Interviewer: The starting design is an 86-residue minibinder against a bacterial DUF5619 domain-containing protein.

Target: MQTLHLDAAELGLDFDTSLKLANHIAEHLLGSAMLLSFYDRDRNLESPAGVSECHQGCATPGWVDYAANRGGTLMVNFGQGRFVFCYMPLD

Starting design: DDFPELRIKVKRINGRPAIEIELIIKGKIFRFYPKKITFKNTIEKLFGILDLWQKLRRDAKGASDSEKEKLIEKFRKENEKVILRN

In silico complex, binder last:
Amino acid sequence: MQTLHLDAAELGLDFDTSLKLANHIAEHLLGSAMLLSFYDRDRNLESPAGVSECHQGCATPGWVDYAANRGGTLMVNFGQGRFVFCYMPLD
Amino acid sequence: DDFPELRIKVKRINGRPAIEIELIIKGKIFRFYPKKITFKNTIEKLFGILDLWQKLRRDAKGASDSEKEKLIEKFRKENEKVILRN
């Protein structure tokens, strides 16, 4: 899964604005894209909640493994893990 | 799988807007600074950087380390290109 890191703390982006920007980025890079998973560190909120995709060596979060196992190709990471969004191409 | 991780930092340096681009390839960091960044063009420049990164990824697929270095230099040159006034 390819990762794009955005460190834009000086822009003051909240989760909703970051999601909108990440969606536009994903559409730009992948064309038609589906959001598979996300994490919001401020609220300690993950989607899908409580997933375990660990088969061996469980060093990665379940919501990351969920996306990777389902065709995720792009991760957009804001503020070094503050808001993270994982996408797959629909085509 | 192993082609570059892209980091983009939107920040202010001495009160001026700046964009710092980092390509990370197997532990090596290549750092660039696009020129002529303004508050008005920051988003436009972001998508331009993404276009160039997408092209770099496609061109580097299956490329040798030597060819990858040439492609990275091309990426740097295009991102640091000075845009003449309108």

How does it sit?

Designer: Its first strand pairs with a target strand: binder L6, I8 and V10 make backbone hydrogen bonds along target H5 and D7, and rest against target L4, L6, A8 and L11. Its first helix lays F47, L50, D51, W53 and Q54 across the target's helical H24, I25, H28 and L29. All structures and binding outcomes here are computed, not measured.

Interviewer: What happens with binder mutations K9->V and F47->Q?

Designer: The modelled interface deteriorates, with no reliable pose. Strand residue K9 lies against target D7 in the parent sequence, while F47 covers target H24, I25 and H28. Trading that aromatic ring for a polar amide is a plausible cost, but the two effects aren't separated.

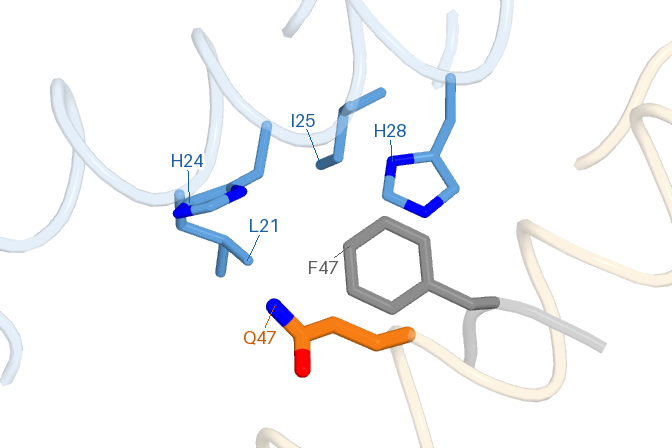
F47->Q near target L21, H24, I25 and H28, with the old side chain gray, the new one orange and target residues blue. Only one of the repeated predictions is pictured each time, with dashes for its possible hydrogen bonds; the description keeps to bonds found in a majority of the models.

Interviewer: What about R12->N?

Designer: Predicted binding is about the same. This strand position still touches target E10 but loses a backbone hydrogen bond to it, apparently a dispensable one. The parent sequence stays, as it does after any tie.

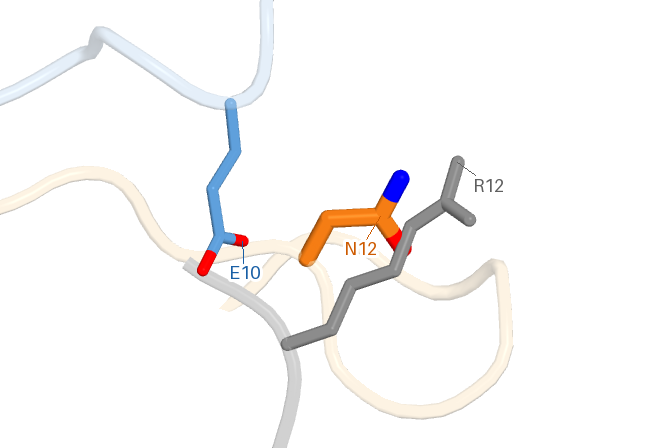
R12->N beside target E10.

Interviewer: And L50->Y with W53->Q?

Designer: That variant is a poorer predicted binder and has no dependable placement. In the parent helix, L50 meets target L4 and I25, and W53 meets target L29. Tyrosine may crowd this greasy patch, or glutamine may cover it poorly.

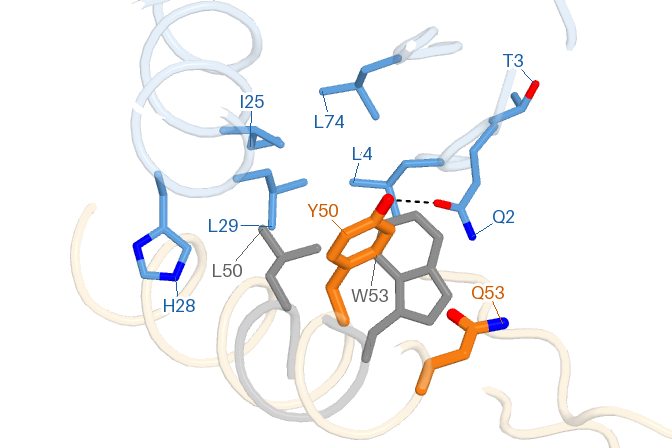
L50->Y and W53->Q among target residues including L4, I25, H28 and L29.

Interviewer: What does P34->F do?

Designer: The modelled interface holds level. Neither residue at this loop position steadily touches the target, yet the pose shifts. Binder D1 and F3 gain contacts around target Q2 and T3, while binder R7 and I8 lose some with target L4 and H5. These may cancel out.

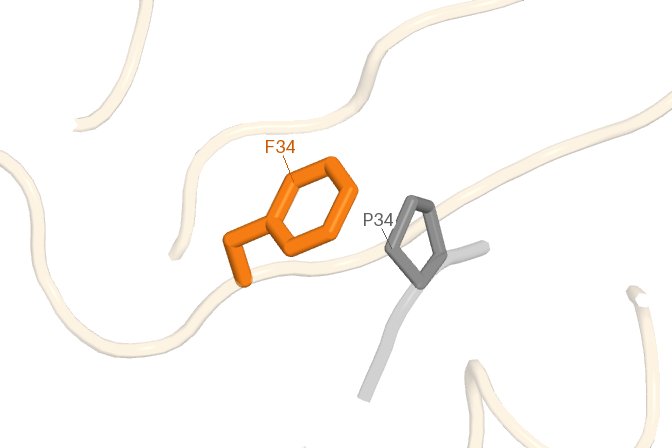
P34->F, with the old binder laid onto the new pose and no target residue close enough to draw.

Interviewer: And K11->F?

Designer: There is little change in predicted binding. Lysine and phenylalanine both only graze target E10 from the strand, so the ring seems to find nothing to cover.

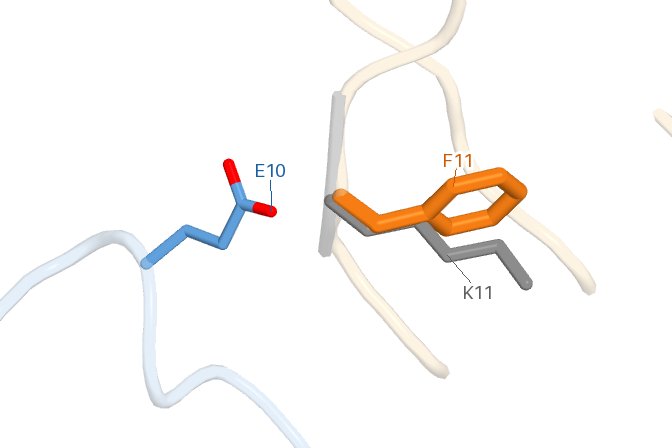
K11->F beside target E10.

Interviewer: How does L50->P fare?

Designer: It gives a poorer predicted binder, without a settled pose. Proline removes the leucine that meets target L4 and I25, and lacks the backbone NH a helix relies on. Either could matter.

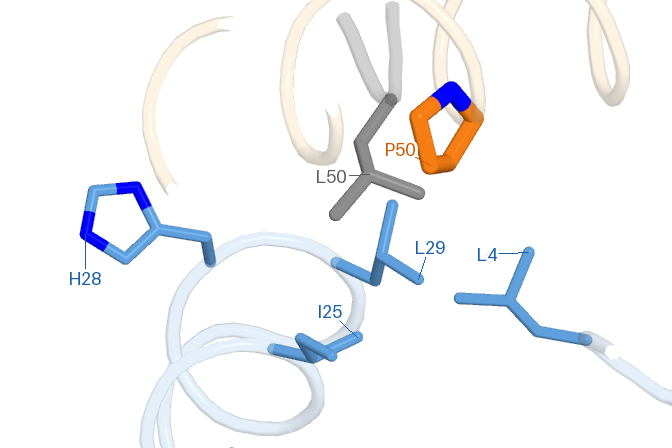
L50->P near target L4, I25, H28 and L29.

Interviewer: And L6->K together with L50->P?

Designer: Again the modelled interface deteriorates, and the pose is uncertain. Binder L6 normally pairs with target H5 and leans on target L4, an unlikely partner for a charge. But L50->P is harmful alone, so lysine's share is unknown.

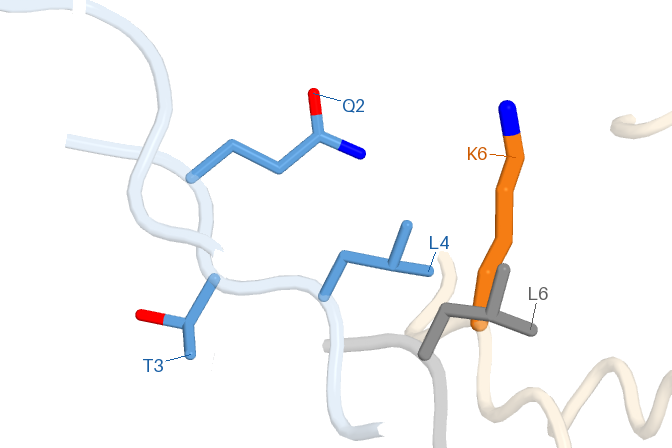
L6->K near target Q2, T3 and L4.

Interviewer: What about R7->A with R12->M?

Designer: This is a comparable predicted binder. Alanine only brushes target H5, where arginine lay against it. Methionine keeps the backbone hydrogen bond to target E10 but loses the packing. Neither strand arginine looks essential.

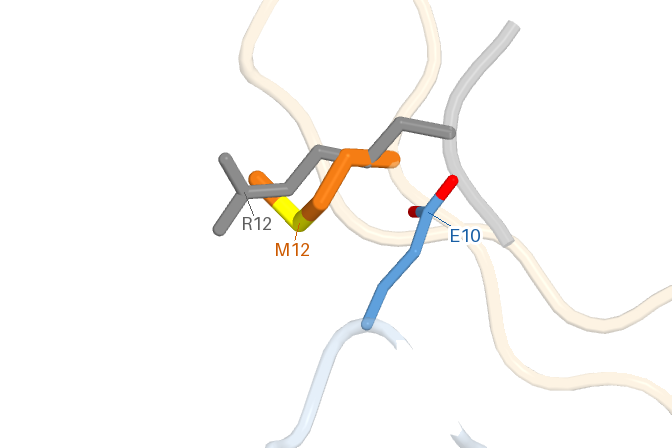
R12->M beside target E10.

Interviewer: And I8->M?

Designer: The modelled interface is no better or worse. The strand loses this side chain's contact with target L4, but keeps target L6 and the backbone bonds to H5 and D7, which seem sufficient.

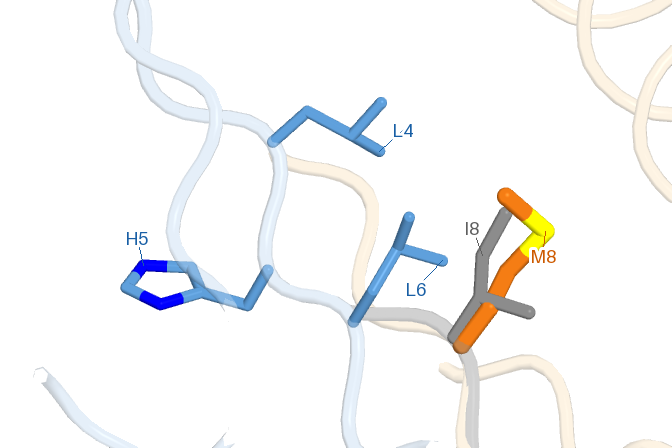
I8->M near target L4, H5 and L6.

Interviewer: What comes of T42->I?

Designer: The modelled interface improves, and this becomes the parent sequence. Threonine on the first helix has no consistent target contact, whereas isoleucine just reaches target L11. Extra hydrophobic surface or a steadier helix might help, but so faint a contact doesn't explain much.

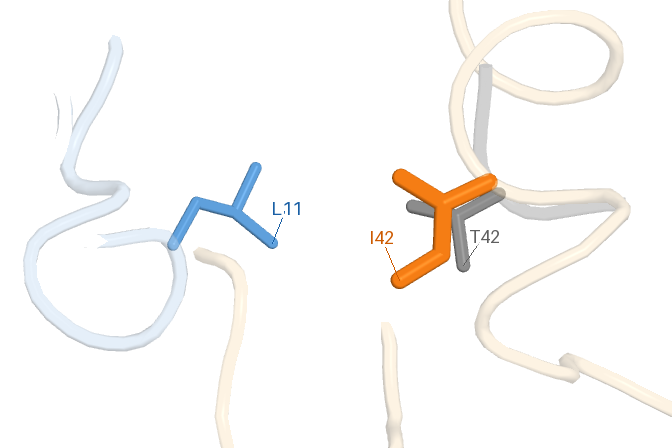
T42->I beside target L11.

Interviewer: On that background, what about I8->N with F47->V?

Designer: It is a far poorer predicted binder, with no trustworthy pose. Polar asparagine replaces the isoleucine against target L4 and L6, and small valine replaces the ring over target H24, I25 and H28. Strand and helix may both lose their grip, though neither mutation is isolated.

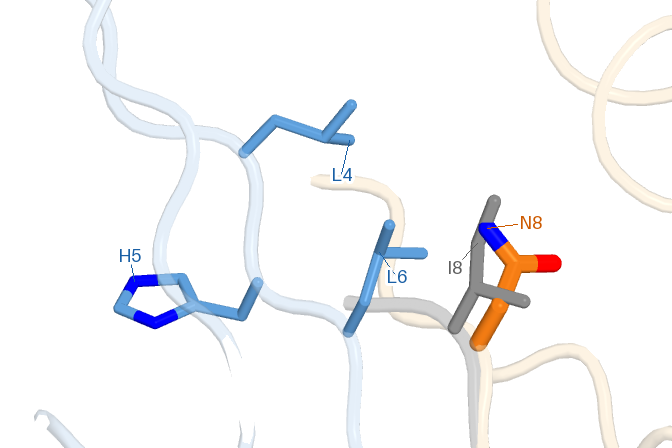
I8->N near target L4, H5 and L6.

Interviewer: And I8->V alone?

Designer: Predicted binding hardly moves. Like methionine, valine gives up target L4 but retains target L6 and both backbone bonds. This position appears to accept hydrophobic side chains of several sizes.

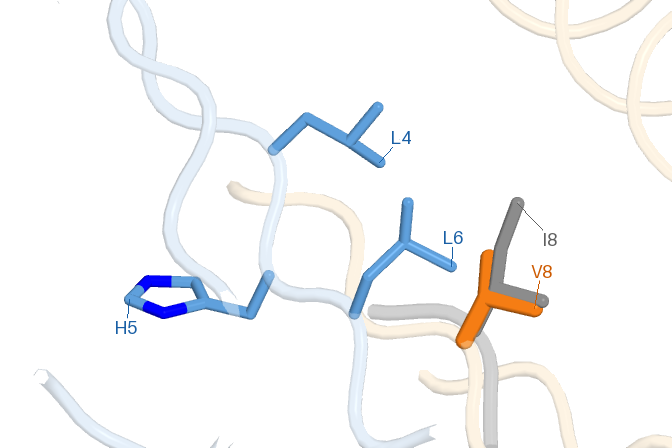
I8->V near target L4, H5 and L6.

Interviewer: What does D51->E do?

Designer: The modelled interface deteriorates, and no clear pose emerges. The helix's aspartate touches and hydrogen-bonds to target H28. Glutamate has the same charge but one more carbon, so reach and geometry probably matter.

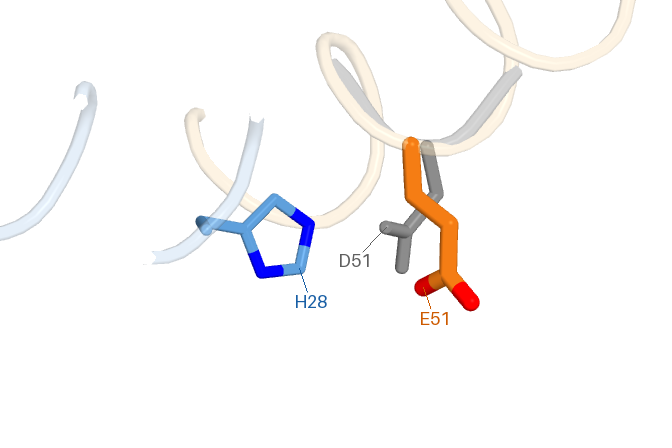
D51->E beside target H28.

Interviewer: And R7->A by itself?

Designer: It leaves predicted binding essentially unchanged. Contact with target H5 fades again. Meanwhile binder L50 takes over from D51 in pressing against target H28.

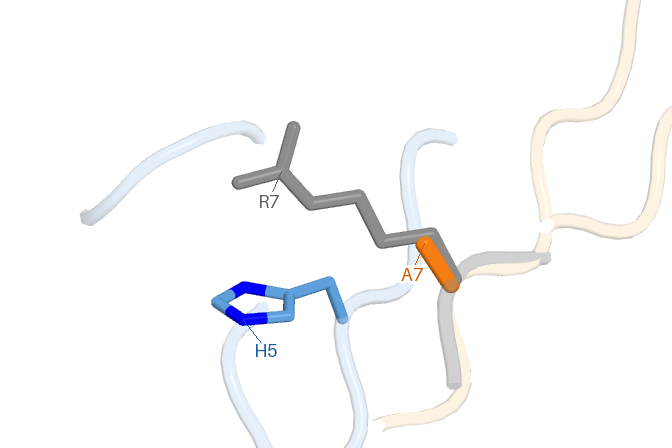
R7->A beside target H5.

Interviewer: How about K9->I with K35->P?

Designer: The variant is a better predicted binder, and both mutations carry forward. Isoleucine touches target D7 as lysine did, loop position 35 still has no steady target contact, and binder R7 gains a salt bridge to target D7. Branched isoleucine suits a strand and proline may stiffen the loop, but neither can be given the credit.

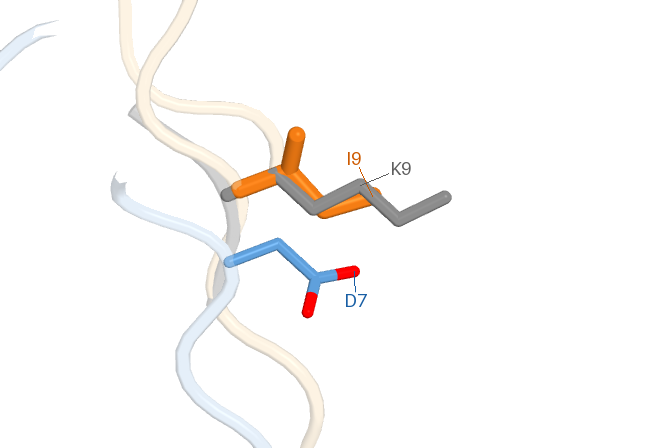
K9->I beside target D7.

Interviewer: And P4->D?

Designer: The modelled interface improves greatly, giving a new parent sequence. Proline, in the loop before the strand, only skims target Q2. Aspartate makes a backbone hydrogen bond with target T3, and binder L6 gains one too. Binder R7 and I8 add packing against target D7 and L4, respectively. Since the new bonds are between backbones, removing proline's constraint may matter more than adding a charge.

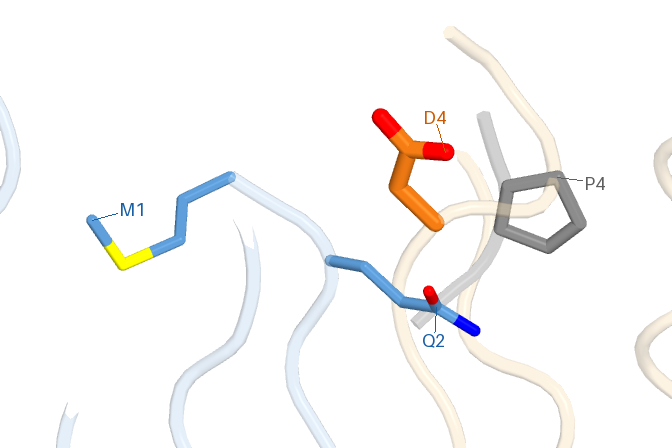
P4->D near target M1 and Q2, with the old binder laid onto the new pose.

Interviewer: What about L6->F?

Designer: That makes a poorer predicted binder. The strand's backbone bonds to target T3 and H5 survive, but this position's contact with target L4 goes, as does binder Q54's hydrogen bond to the target L29 backbone. The ring probably fits less well than leucine and disturbs the neighbouring helix.

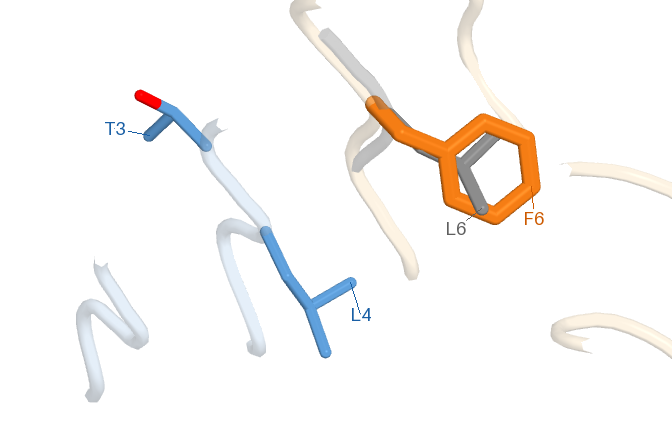
L6->F near target T3 and L4.

Interviewer: Which design comes out best?

Designer: The one carrying P4->D, K9->I, K35->P and T42->I. It is a far better predicted binder than the start, with a confidently modelled interface.

Final design: DDFDELRIIVKRINGRPAIEIELIIKGKIFRFYPPKITFKNIIEKLFGILDLWQKLRRDAKGASDSEKEKLIEKFRKENEKVILRN

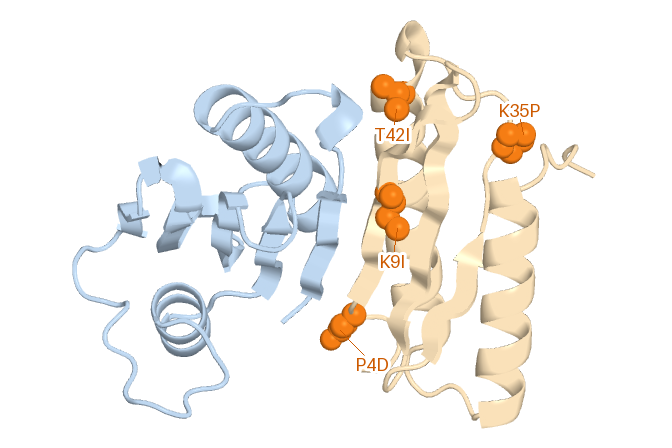
The whole final complex, with the target pale blue, the binder pale orange and side chains that differ from the start as orange spheres.

Interviewer: So what does this target want from a binder?

Designer: The predictions favor extended strand pairing, with the backbones of binder positions 4, 6, 8 and 10 bonded to target T3, H5 and D7, and aspartate over proline at 4. They favor leucine at 6 and accept isoleucine, valine or methionine at 8, facing the target's leucines.

On the helix, they favor keeping hydrophobic F47, L50 and W53 over the surface around target L4, L21 and I25, although the evidence for 47 and 53 comes from paired mutations. Short D51 suits target H28. Isoleucine at 42 helps, as do I9 and P35 taken together, while binder positions 7, 11, 12 and 34 tolerate the replacements tried in earlier parent sequences.

The predictions argue against proline at 50, phenylalanine at 6 and glutamate at 51, and, less certainly, against polar side chains at the binder's main hydrophobic contacts.